User: The target is a desulfoferrodoxin homolog from Methanothermobacter thermautotrophicus: MTETNQIFRCNVCGNIVEVLNPGAGQLVCCNQPMELLVARRTDVGPEKHVPVVEETGTGIRVKVGEVPHPMEENHHIQWIEVIAGDMVYRKDLNPGDNPEAEFPVEMASDFMVRIYCNIHGLWY

The starting binder is a nanobody: EVQLLESGGGEVQPGGSLRLSCAASGFTFSDSDMSWYRQAPGKQREWVSVIYSDGSTDYAESVKGRFTISRDNAKNTLYLQMSSLRAEDTAVYYCAKRSREGFWYRLYWGQGTLVTVKP

In silico complex, binder last:
């Protein structure tokens, strides 16, 4: 049984999917169940993953994290995602980018933020 | 429980000034980022300004240079000094706090205070 916006990963091939429409079935890739990624909240090392949110005049800026996360070829933040009302915003990032993005979220709305590190998984 | 109470609204002539206040309780004010929003008749509520816990500020372009946000952490009070007021500034002004609750960044606000700039 899946829920909207759940993120699953295949630990064999590395495919990552996000659920758009929830269903009763099981997601399978490479002949095994995909892993449901569970977002973490508490930073425990020198690398900071917990997003920091700033309000701007036209939306929000999300920075990862309190100290900028490394953005190296083999270790970087792959995307930042903001979910607000009926909108999902995603900014894909590449090695060498700053680990941050701006999103035109309606400022009067509630929203959710999460990020994905290619080594350390989901954070919120 | 987050509680926010705005005051200081009223009627003013164009070009005039007003100072809004917001008494805050139910949370650690000095650790919180605080904001002002406003809602004009028939419009959606819009962001006006923010002051962060470290004292840094930002403003909507429409009010930049005319409005000043400030805080008094000893009194748990947020302020908005408005000057050079224009007819388009007529709105209900809301003090607001965004709180992190699990995965959500939820916005709390008070009942508002009305500012009317007479033509």
């Amino acid at each position: 049984m899946t829920e909207t916006n759940q993120i699953f990963r295949c630990n064999v091939c590395g495919n990552i999917v996000e659920v758009l429409n929830p269903g009763a079935g099981q997601l399978v890739c490479c002949n095994q169940p995909m892993e449901l990624l569970v977002a973490r909240r508490t930073d425990v090392g020198p690398e900071k993953h917990v997003p920091v949110v700033e309000e701007t005049g036209t939306g929000i800026r999300v920075k990862v994290g309190e100290v900028p996360h490394p953005m190296e070829e083999n270790h970087h933040i792959q995307w930042i995602e903001v979910i607000a009302g009926d909108m999902v915003y995603r900014k894909d990032l590449n090695p060498g980018d700053n680990p941050e993005a701006e999103f035109p979220v309606e400022m009067a709305s509630d929203f959710m933020v999460r990020i994905y590190c290619n080594i350390h998984g989901l954070w919120y | 429980e987050v509680q926010l109470l705005e005051s200081g609204g009223g009627e003013v002539q164009p070009g005039g000034s007003l100072r809004l206040s917001c008494a805050a309780s139910g949370f650690t004010f000095s650790d919180s980022d605080m904001s002002w929003y406003r809602q004009a008749p028939g419009k959606q509520r819009e962001w006006v300004s923010v002051i962060y816990s470290d004292g840094s500020t930002d403003y909507a372009e429409s009010v930049k240079g005319r409005f000043t946000i400030s805080r008094d952490n000893a009194k748990n009070t947020l302020y908005l000094q408005m000057s050079s007021l224009r007819a388009e500034d007529t709105a209900v002004y809301y003090c607001a706090k965004r709180s992190r609750e699990g995965f959500w960044y939820r916005l709390y606000w008070g009942q508002g205070t009305l500012v009317t700039v007479k033509p």

Where does it sit?

Model: Against the target's strands at Val53 to Glu55 and Phe111 to Val113, and nearby loops, including Met107 to Asp110. Numbering runs sequentially along each chain, without an antibody scheme. All structures and binding outcomes here are computed predictions, not measurements.

User: Binder Arg100, in CDR3, rests against the target's like-charged Arg41 and against Tyr124, whose backbone it hydrogen-bonds. How would you describe the impact of R100V on binding?

Model: Slightly negative, the prediction suggests. Valine keeps only the Arg41 contact. Losing Tyr124 probably outweighs any relief from charge repulsion.

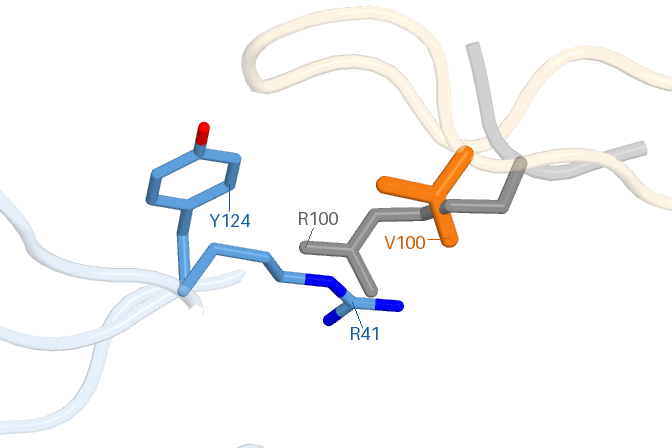
R100V beside target Arg41 and Tyr124, with the old side chain gray, the new one orange and target residues blue. In every panel, a dashed line is a polar contact in that particular model; the description keeps to bonds found in a majority of the models.

User: Does R100Y, replacing that same arginine, strengthen binding?

Model: No, predicted binding gets far weaker. The variant cannot be placed reliably, so its contacts offer no explanation. Arg100 stays.

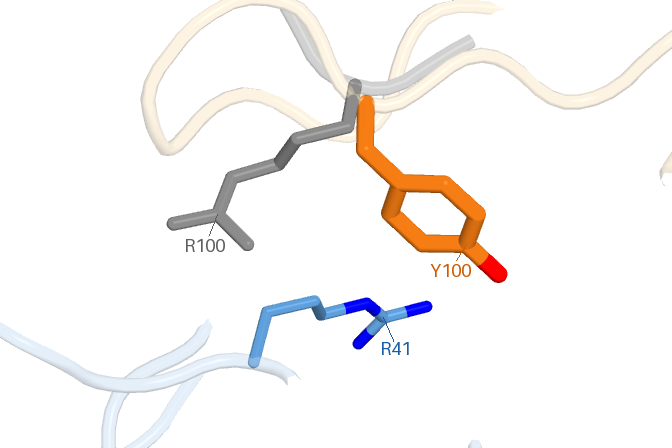
R100Y near target Arg41, with the old binder laid onto the new pose.

User: Binder Phe103 leans on target Met112 and Tyr124. What happens if we go with F103G?

Model: Predicted binding improves, making this variant the incumbent, the design to beat. Glycine gives up the ring's contacts but forms a backbone-to-backbone hydrogen bond with target Val113. Removing the bulk may let the main chains pair more easily.

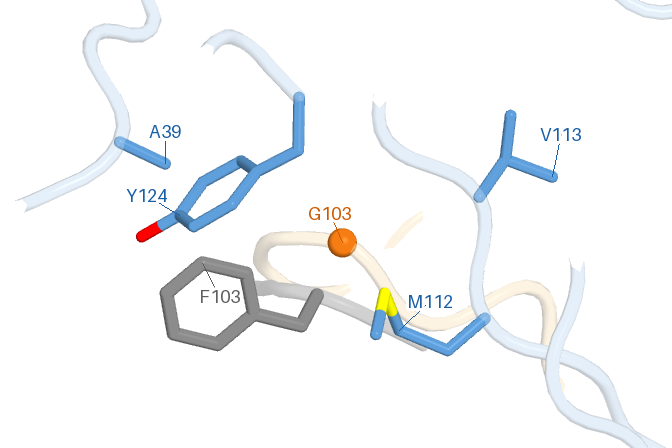
F103G among target Ala39, Met112, Val113 and Tyr124.

User: Binder Tyr105 nestles against target Val53, Phe111 and Val113, pairing backbones with Phe111. What is the impact of Y105F?

Model: Strongly negative, according to the prediction. Only a hydroxyl goes, yet no trustworthy pose emerges. That group seems to matter, though the contacts don't show why.

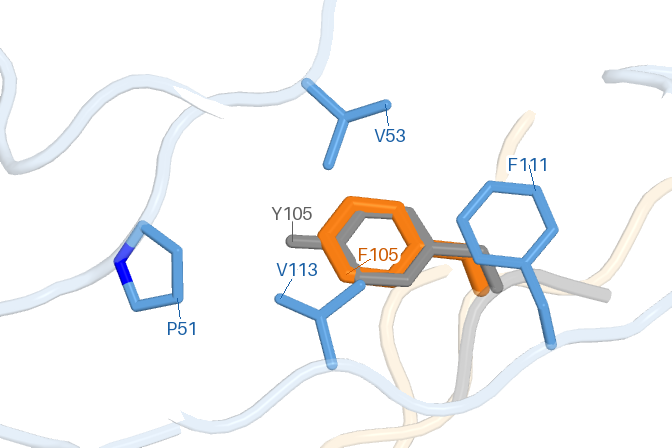
Y105F with target Pro51, Val53, Phe111 and Val113.

User: In CDR1, binder Ser35 hydrogen-bonds to target Glu55. Does S35T strengthen binding?

Model: No, computed binding is much weaker, and the binder's placement becomes uncertain. Threonine keeps a hydroxyl, so crowding by its extra methyl is one possible cause.

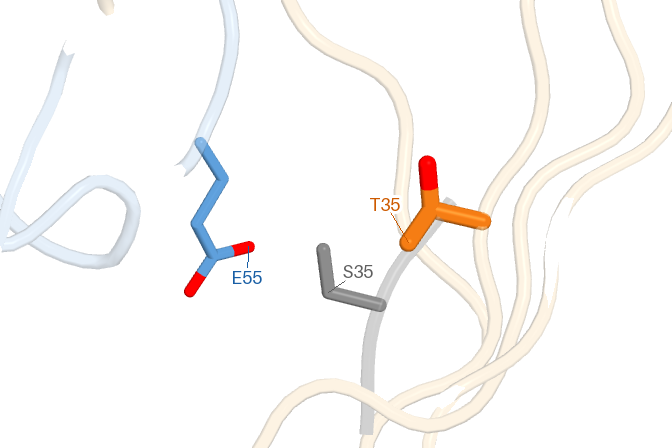
S35T beside target Glu55.

User: Binder Asp58, in CDR2, only grazes target Glu55, while Gly103 has its backbone bond to target Val113. What happens with D58N plus G103E?

Model: Predicted binding improves, and both changes enter the incumbent. Asn58 hydrogen-bonds to the Glu55 backbone, while Glu103 keeps the Val113 bond and touches target Met112 and Tyr124. Removing a negative charge near Glu55 may help, but this variant alone cannot assign credit.

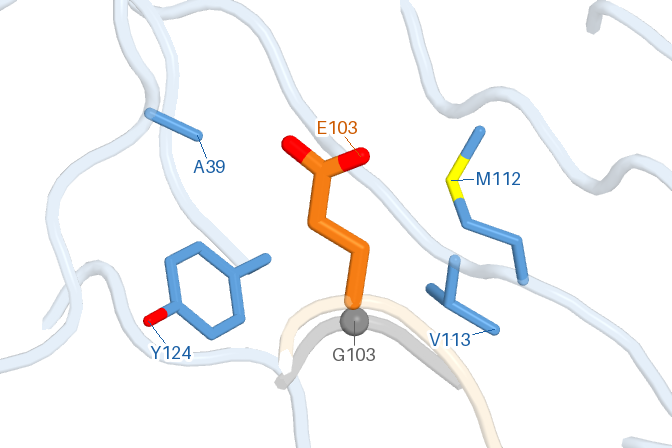
G103E among target Ala39, Met112, Val113 and Tyr124.

User: Binder Gly102 just brushes target Tyr124. How would you describe the impact of G102F?

Model: Negative, as modelled. The ring settles against Tyr124 and some contacts appear elsewhere, but binder Asn58 loses its bond to target Glu55, and binder Trp47 leaves target Thr56. The added bulk may shift the binder.

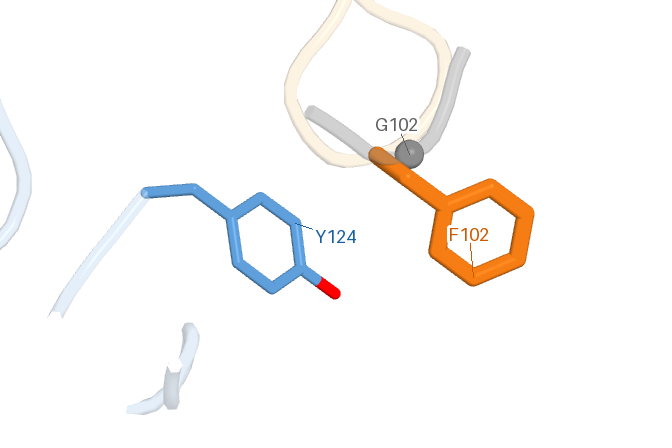
G102F beside target Tyr124.

User: Binder Trp104 lies across target Asp110, Phe111 and Met112, and binder Arg106 forms a salt bridge with Asp110. Do W104E and R106K together strengthen binding?

Model: No, it is predicted to get far weaker. Lysine preserves the salt bridge, but Glu104 loses Phe111 and brings a negative charge close to Asp110. That makes the glutamate the likelier culprit, although the changes aren't separated.

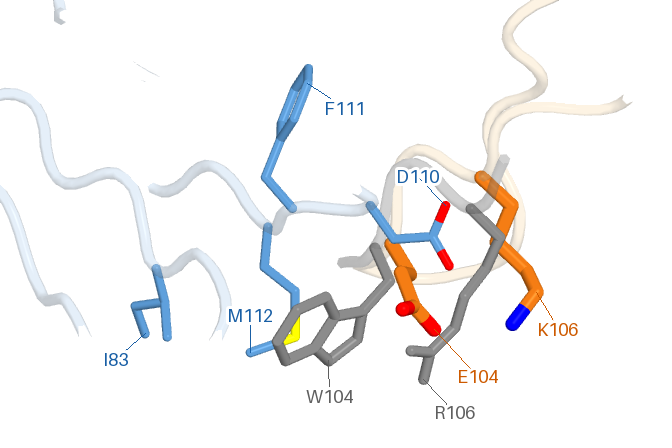
W104E and R106K with target Ile83, Asp110, Phe111 and Met112.

User: What happens if that same tryptophan takes a different change, W104F?

Model: Expected binding gets weaker. Of those target partners, phenylalanine retains only Met112, and contacts shift elsewhere too. The smaller ring apparently cannot span the patch.

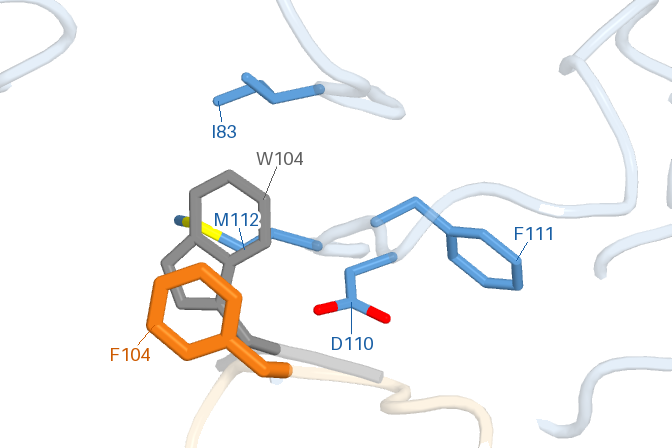
W104F with target Ile83, Asp110, Phe111 and Met112.

User: Binder Gly102 skims target Tyr124, and binder Glu103 contacts target Met112, Val113 and Tyr124. What is the impact of G102F with E103Y?

Model: Negligible in the prediction, so the incumbent stays. Both rings touch Tyr124, and Tyr103 keeps the Met112 contact and Val113 bond. Since G102F alone fares worse, the tyrosine seems to offset its cost.

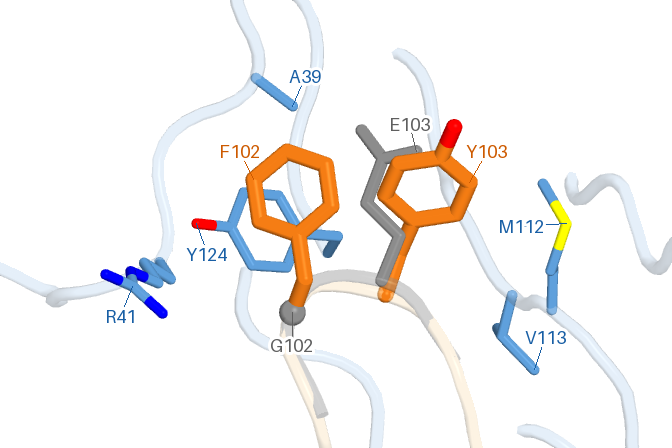
G102F and E103Y among target Ala39, Arg41, Met112, Val113 and Tyr124.

User: Binder Tyr52 hydrogen-bonds to the backbone of target Glu55, and binder Trp104 covers target Asp110 to Met112. Does Y52N with W104M strengthen binding?

Model: No, predicted binding stays about the same, and neither change is kept. Asn52 has no lasting target contact, while Met104 reaches all of tryptophan's partners. Covering that patch may matter more than being aromatic, though the paired changes could mask each other.

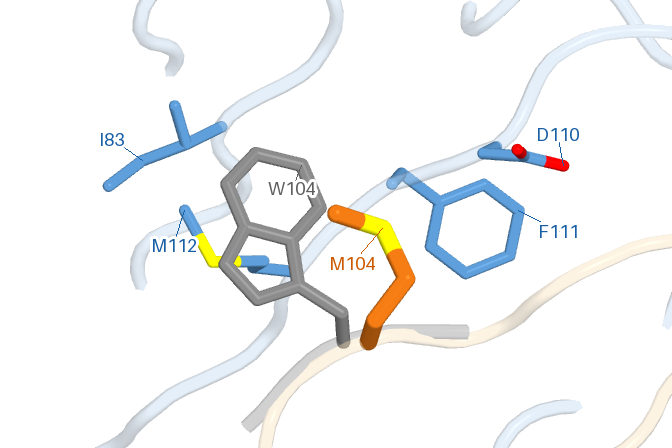
W104M with target Ile83, Asp110, Phe111 and Met112.

User: Binder Glu103 touches target Met112 and Tyr124 and pairs backbones with Val113. What happens with E103Y alone?

Model: Nothing really; computed binding is roughly unchanged, and the incumbent holds. Tyrosine keeps those contacts and adds target Ala39, but binder Arg98 loses its salt bridge to target Glu55. Gains and losses may cancel.

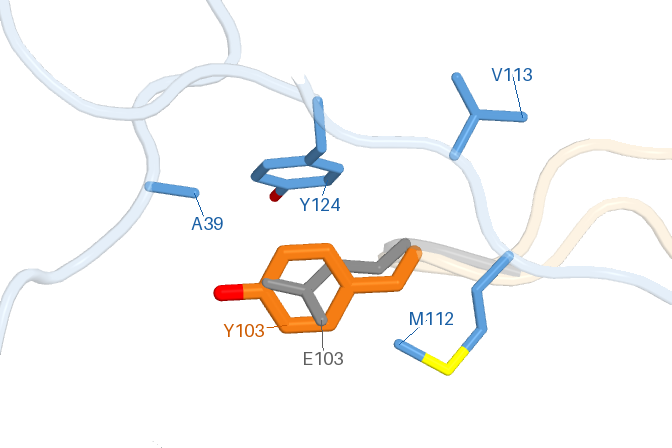
E103Y among target Ala39, Met112, Val113 and Tyr124.

User: Starting from the same glutamate and its contacts, how would you describe the impact of E103G?

Model: Positive, by the prediction, and this becomes the incumbent. Glycine keeps just the backbone bond to target Val113, suggesting that side-chain packing here is dispensable. This variant also differs from the earlier F103G incumbent only by D58N, which now isolates Asn58 as a predicted gain.

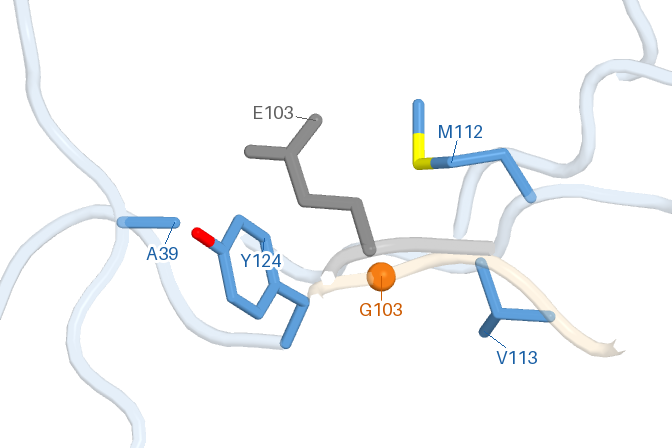
E103G among target Ala39, Met112, Val113 and Tyr124.

User: In this incumbent, binder Asn58 only lightly contacts target Glu55 and Thr56. Does N58Y strengthen binding?

Model: No, modelled binding gets far weaker. Tyrosine finds no stable partner on the target. A small neutral amide probably suits this edge better, though the lost contacts hardly explain so large a drop.

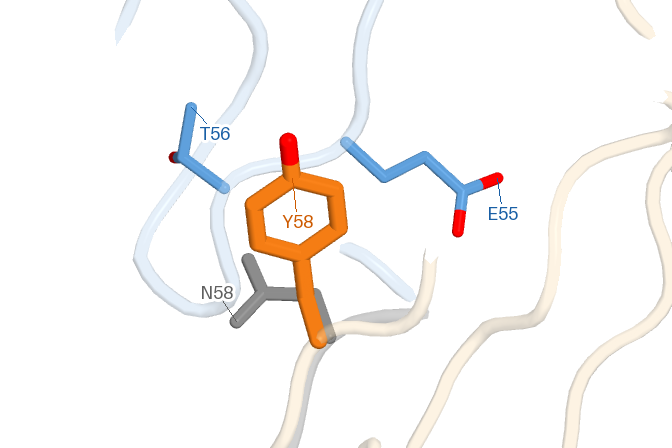
N58Y near target Glu55 and Thr56.

User: Binder Asp54, in CDR2, has no persistent target contact. What happens if we go with D54S?

Model: Predicted binding improves slightly, and the change joins the incumbent. Serine has no persistent contact either, so direct interactions don't explain it. Less negative charge near an acidic stretch of the target might help.

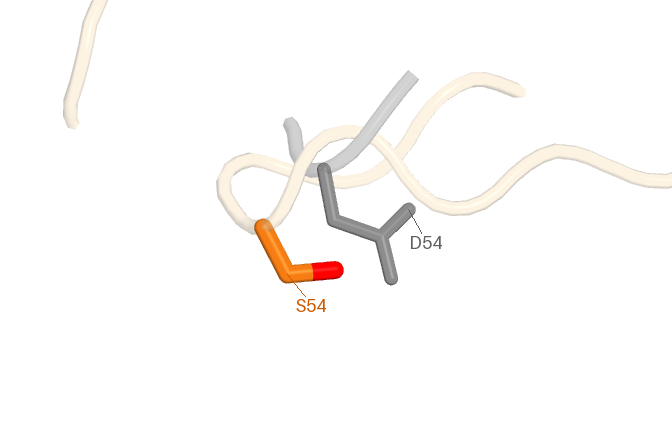
D54S, with no target residue close enough to be drawn.

User: Which design comes out best overall?

Model: The one carrying D54S, D58N and F103G, predicted to bind far better than the start, with a confidently modelled interface: EVQLLESGGGEVQPGGSLRLSCAASGFTFSDSDMSWYRQAPGKQREWVSVIYSSGSTNYAESVKGRFTISRDNAKNTLYLQMSSLRAEDTAVYYCAKRSREGGWYRLYWGQGTLVTVKP

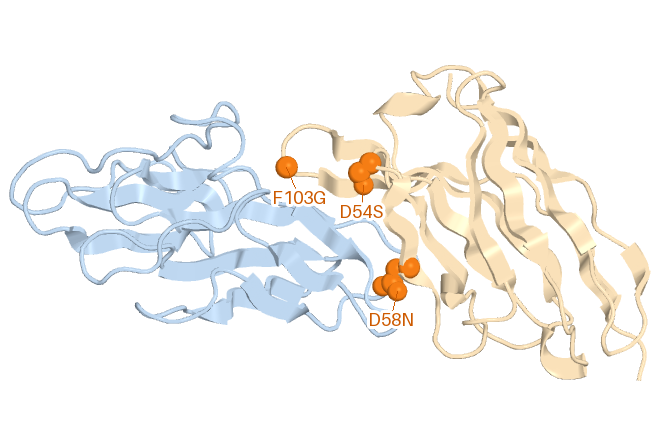
The whole final complex, with the target pale blue, the binder pale orange and side chains that differ from the start as orange spheres.

User: What does this target want from a binder?

Model: The predictions favor a CDR3 that bonds through its backbone, from binder Gly103, Tyr105 and Leu107 to target Val113, Phe111 and Asp110 respectively. Glycine does best of the residues tried at 103. Position 104 appears to need a hydrophobic side chain with reach, tryptophan or possibly methionine, and 105 favors tyrosine with its hydroxyl.

Binder Arg98 and Arg106 supply positive charges for target Glu55 and Asp110, while binder Arg100 bonds to the target backbone despite the nearby like charge. The framework aromatics Tyr37, Trp47 and Trp109 cover the target's Met107 and Ala108. In CDR2, Tyr52 hydrogen-bonds to target Glu55, and small, neutral polar residues are favored over aspartate at binder positions 54 and 58.

The predictions argue against threonine at binder position 35, tyrosine at 58, valine or tyrosine at 100, phenylalanine at 104 or 105, phenylalanine as a lone change at 102, and probably a negative charge at 104.